# Side-chain substitutions in a nanobody designed against TsaB

The target was TsaB from a Clostridiaceae bacterium, the dimerization subunit of the tRNA (adenosine(37)-N6)-threonylcarbamoyltransferase complex.

Target sequence: MLILTIDTSCSQMGVSLNEDNIILAEETINNKKTHSVKLMPAVDNVLTASNKVIDDVDLFAVVNGPGSFTGLRIGVSTAKAFAYTLDKPVIGVNTLDYLARSAANYKGLICPIIDARNDFVFFSLYRGNERIYDYKVDKVEWLFSLLEDFDEEVMFTGDGVLVHRETLKLKLGEKYKENAYPLLLGKPSFIADIAREKYESGQVDSDIEVYYMRKSQAERMKEEKAGKACK

The site lay on helices, within target residues 40–55 and 70–86, and included nonpolar, polar and charged side chains. The binder was a 116-residue nanobody, numbered sequentially along its chain rather than by an antibody scheme.

Starting design: QVQLQESGGGLVQAGGSLRLSCAASGNIDSIDFMGWYRQAPGKEREFVAGILGRITYYADSVKGRFTISRDNAKNTVYLQMNSLKPEDTAVYYCAALEIVEGLIYWGQGTQVTVSS

Every structure and outcome described here was computed, and none was measured. The starting design could not be placed reliably on the target. Each round was built on, and compared with, the best design so far. All substitutions refer to the binder.

## 1. L52Y + R54Y

L52Y + R54Y, both in CDR2, was predicted to diminish binding. Aromatic phenols replaced an aliphatic and a positively charged side chain. Neither design had a dependable pose, so contacts could not explain the result, and the pair was dropped.

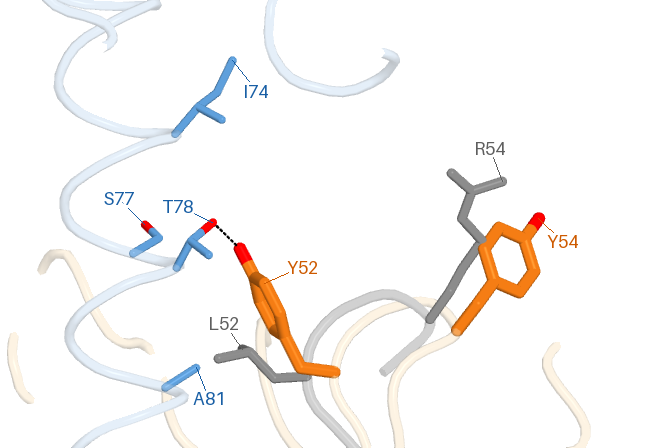
L52Y + R54Y near target Ile74, Ser77, Thr78 and Ala81, with the old binder laid onto the new pose; old side chains are gray, new ones orange and target residues blue. In every panel, a dashed line is a polar contact in that particular model; a bond that most other predictions lack is treated as absent in the text.

## 2. I55L + Y57F

The modelled interface deteriorated with I55L + Y57F. These conservative CDR2 substitutions moved a branch point at position 55 and removed the hydroxyl at 57. The binder's placement remained uncertain, and neither was kept.

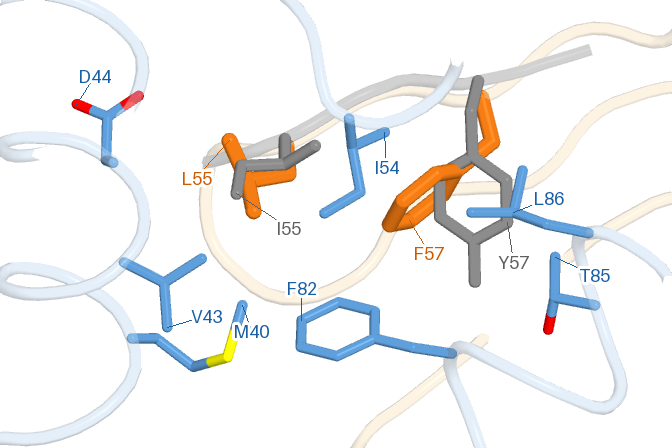
I55L + Y57F with target Met40, Val43, Asp44, Ile54, Phe82, Thr85 and Leu86.

## 3. R54Y + Y58R

R54Y + Y58R was predicted to be damaging. The pair effectively exchanged a positive charge and an aromatic ring within CDR2. No trustworthy contacts emerged to account for the decline, and the starting design stayed.

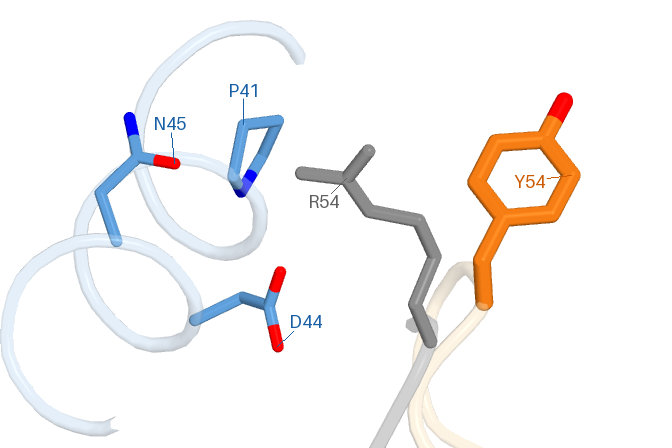
R54Y with target Pro41, Asp44 and Asn45.

## 4. I99Y + E101Q

In CDR3, I99Y + E101Q was predicted to destabilize the complex. It enlarged position 99 and neutralized the acid at 101. Without a settled pose, the effects of bulk and charge could not be assessed, and both were discarded.

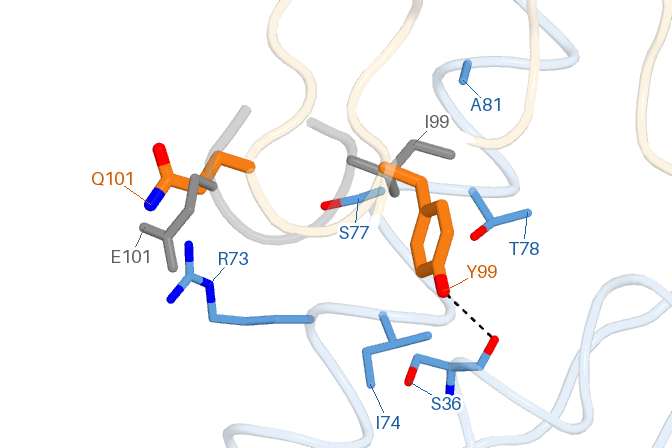
I99Y + E101Q with target Ser36, Arg73, Ile74, Ser77, Thr78 and Ala81.

## 5. I55P + Y58K

Predicted binding diminished with I55P + Y58K. Proline restricts the backbone, and lysine put a flexible cation in place of a ring. Either might have disturbed CDR2, but the models were too uncertain to tell. The pair was rejected.

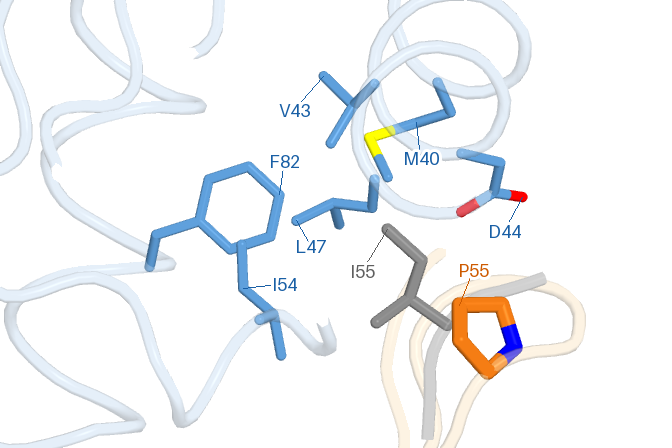
I55P with target Met40, Val43, Asp44, Leu47, Ile54 and Phe82.

## 6. Y58R + I99H

Y58R + I99H was predicted to destabilize the complex. It added a positive charge to CDR2 and a polar ring to CDR3. Again there was no reliable pose to interpret, and the starting design remained the best design so far.

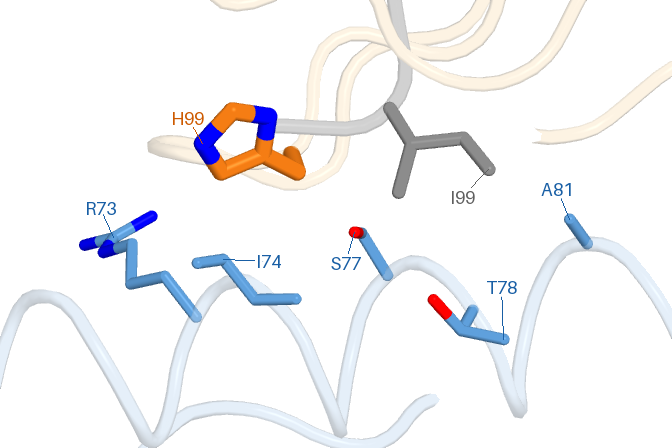
I99H with target Arg73, Ile74, Ser77, Thr78 and Ala81.

## 7. I104Y

The single CDR3 substitution I104Y was predicted to boost binding. The nanobody now adopted a well-defined pose, yet Tyr104 itself made no consistent contact with the target, so its contacts did not explain the gain. The ring may have acted indirectly, perhaps by supporting the conformation of CDR3. Tyr104 was carried forward.

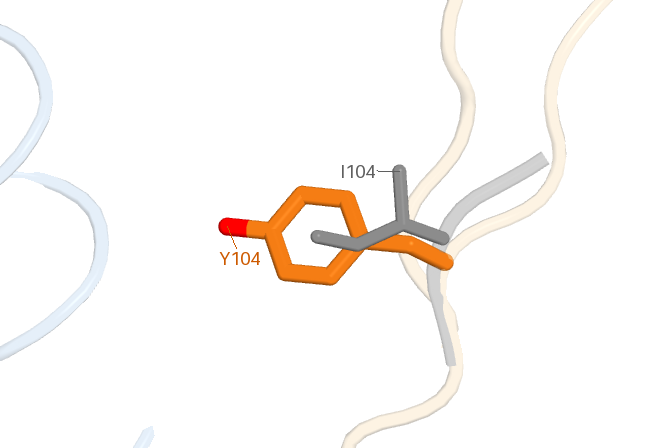
I104Y, with no target residue close enough to be drawn.

## 8. R54Y + I55L

The modelled interface deteriorated sharply with R54Y + I55L. Binder Arg54 had only grazed target Asp44, whereas binder Ile55 had rested against target Met40, Val43, Asp44, Ile54 and Phe82, a mostly hydrophobic patch. The variant lost the defined pose. Leucine may have fitted this patch less well than β-branched isoleucine, or the charge of Arg54 may have mattered near the acid. The two could not be separated, and neither was retained.

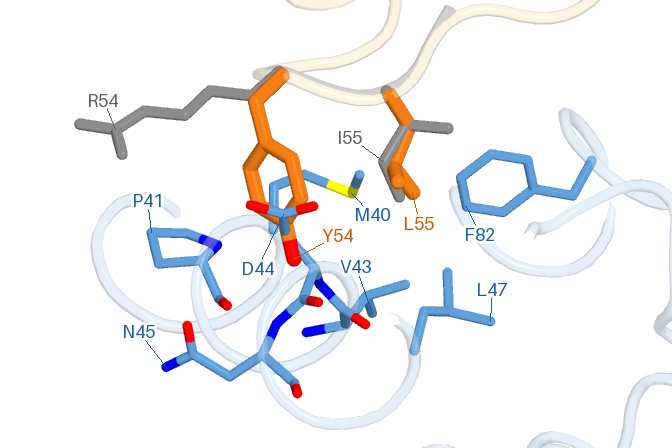
R54Y + I55L laid onto the earlier design's pose, with target Met40, Pro41, Val43, Asp44, Asn45, Leu47 and Phe82.

## 9. L52V + Y57G

L52V + Y57G was predicted to be severely damaging. Binder Leu52 had packed against target Met40 and Phe82. Binder Tyr57 had covered target Ile54, Phe82, Thr85 and Leu86 and formed a hydrogen bond to Thr85. After the substitutions, the binder could no longer be placed with confidence. Shortening one side chain and deleting the other probably removed too much nonpolar surface around target Phe82. The pair was discarded.

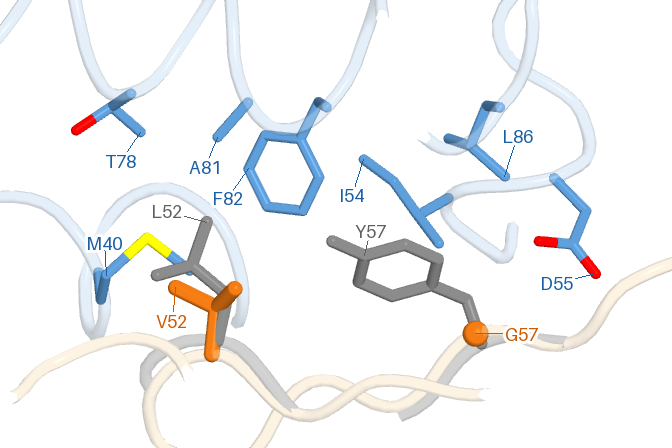
L52V + Y57G laid onto the earlier design's pose, with target Met40, Ile54, Asp55, Thr78, Ala81, Phe82 and Leu86.

## 10. Y57S + E101N

Y57S + E101N was predicted to diminish binding greatly. Serine kept a hydroxyl but lacked the ring with which Tyr57 had reached target Phe82 and its neighbours. Neutral asparagine could not reproduce the salt bridge from binder Glu101 to target Arg73. Either loss could explain why the pose became uncertain, and neither substitution was kept.

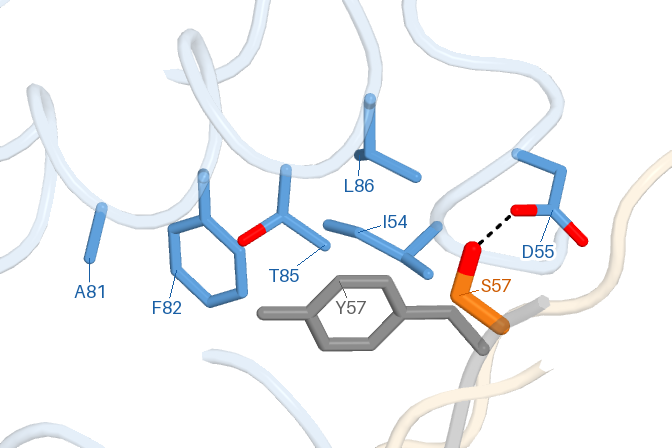
Y57S with target Ile54, Asp55, Ala81, Phe82, Thr85 and Leu86.

## 11. L52I + I99V

The modelled interface improved with L52I + I99V. Binder Ile52 met target Met40 and Phe82, as leucine had. In CDR3, Ile99 had lain against target Ser77 and Thr78, with a backbone hydrogen bond to Ser77, whereas Val99 instead contacted target Ile74. The smaller side chain may have let the loop settle against a more hydrophobic partner, although the gain could not be assigned to either substitution alone. Both were carried forward.

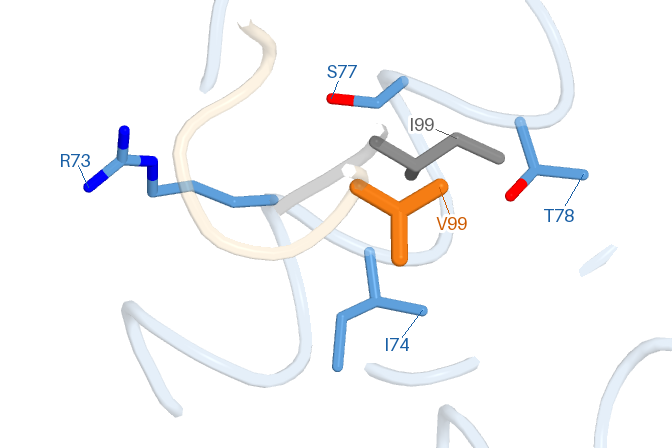
I99V with target Arg73, Ile74, Ser77 and Thr78.

## 12. G53T + V99I

G53T + V99I was predicted to destabilize the complex markedly. Binder Gly53 had been in marginal contact with target Met40, and binder Val99 had packed against target Ile74. The variant had no dependable pose. Because Ile99 had been compatible with a defined pose earlier, suspicion fell on threonine, which could crowd Met40 or disfavor a backbone conformation open to glycine. This was not tested separately, and the pair was rejected.

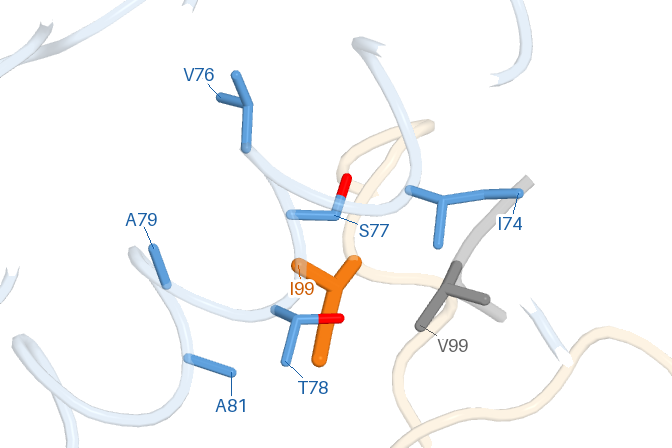
V99I laid onto the earlier design's pose, with target Ile74, Val76, Ser77, Thr78, Ala79 and Ala81.

## 13. L97Y + E101R

Predicted binding diminished steeply with L97Y + E101R. Binder Leu97 had rested on target Ser77, and binder Glu101 had formed its salt bridge with target Arg73. No reliable placement survived these CDR3 substitutions. The charge reversal plausibly turned attraction into repulsion, and the larger ring at 97 may also have crowded the helix. Neither was retained.

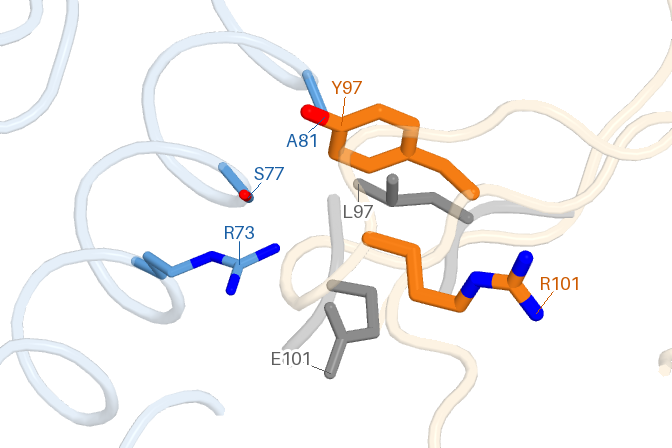
L97Y + E101R laid onto the earlier design's pose, with target Arg73, Ser77 and Ala81.

## 14. I52F + Y57M

I52F + Y57M was predicted to be highly advantageous. Binder Phe52 kept the contacts with target Met40 and Phe82 and extended to Thr78 and Ala81. Binder Met57 still covered target Phe82, Thr85 and Leu86, but gave up tyrosine's contact with Ile54 and its hydrogen bond to Thr85. Binder Phe33 also lost its packing against target Thr85. Fuller hydrophobic filling by the ring at 52, beside an adaptable methionine, may have outweighed these losses, though neither substitution was tested alone. Both were kept.

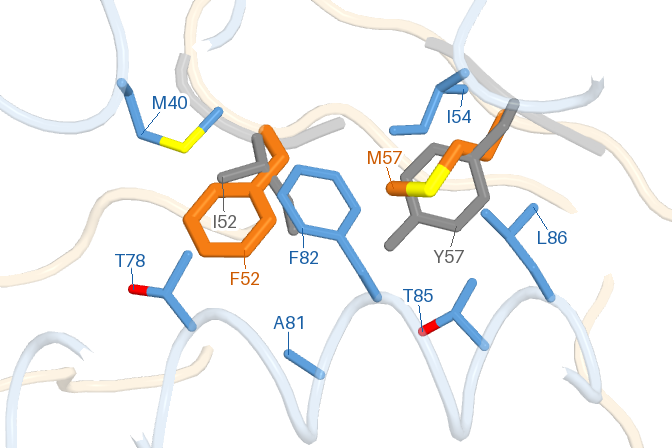
I52F + Y57M with target Met40, Ile54, Thr78, Ala81, Phe82, Thr85 and Leu86.

## The final design and what the predictions favor

The design from round 14 was the best overall. It differed from the start by L52F + Y57M + I99V + I104Y, had a confidently modelled interface and was predicted to bind far better.

Final design: QVQLQESGGGLVQAGGSLRLSCAASGNIDSIDFMGWYRQAPGKEREFVAGIFGRITMYADSVKGRFTISRDNAKNTVYLQMNSLKPEDTAVYYCAALEVVEGLYYWGQGTQVTVSS

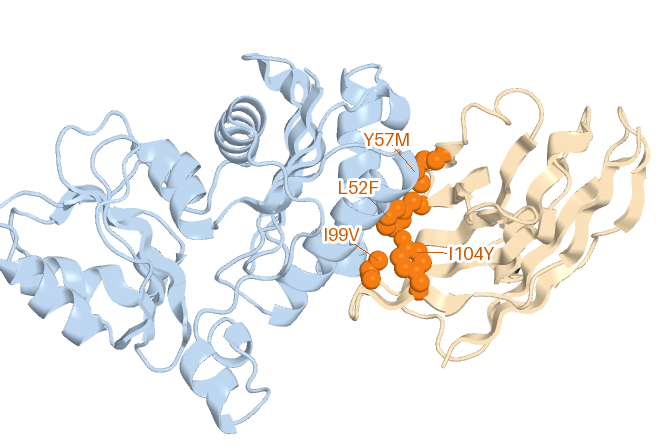
The whole final complex, with the target pale blue, the binder pale orange and side chains that differ from the start shown as orange spheres.

The predictions favored hydrophobic coverage of target Phe82 and its surroundings by CDR2. Binder Phe52 and Ile55 shared target Met40 and Phe82, with Ile55 also reaching Val43 and Ile54. Binder Met57 lay over target Phe82, Thr85 and Leu86. Position 57 appeared to need a sizeable, largely nonpolar side chain, but not necessarily a ring or hydrogen bond. From the framework, Phe47 packed against target Thr85, and Lys63 formed a salt bridge with target Asp55.

CDR3 relied largely on backbone hydrogen bonds in the final model, from Val99 to target Ser77 and from Val100 and Glu101 to target Arg73, while Val100 packed against target Ile74. The predictions favored compact valine at 99 and keeping glutamate at 101, although its earlier salt bridge was not seen in the final model. Tyrosine at 104 was the only benefit traced to a single substitution, and it appeared to be indirect.

The predictions disfavored variants with glycine or serine at 57, valine or tyrosine at 52, leucine or proline at 55, rings at 97 or 99, or a neutral or positive residue at 101. Replacing Gly53, Arg54 or Tyr58 also accompanied poorer predictions. All of these were tested in pairs, some before any pose was defined, so they are cautions rather than rules for single positions.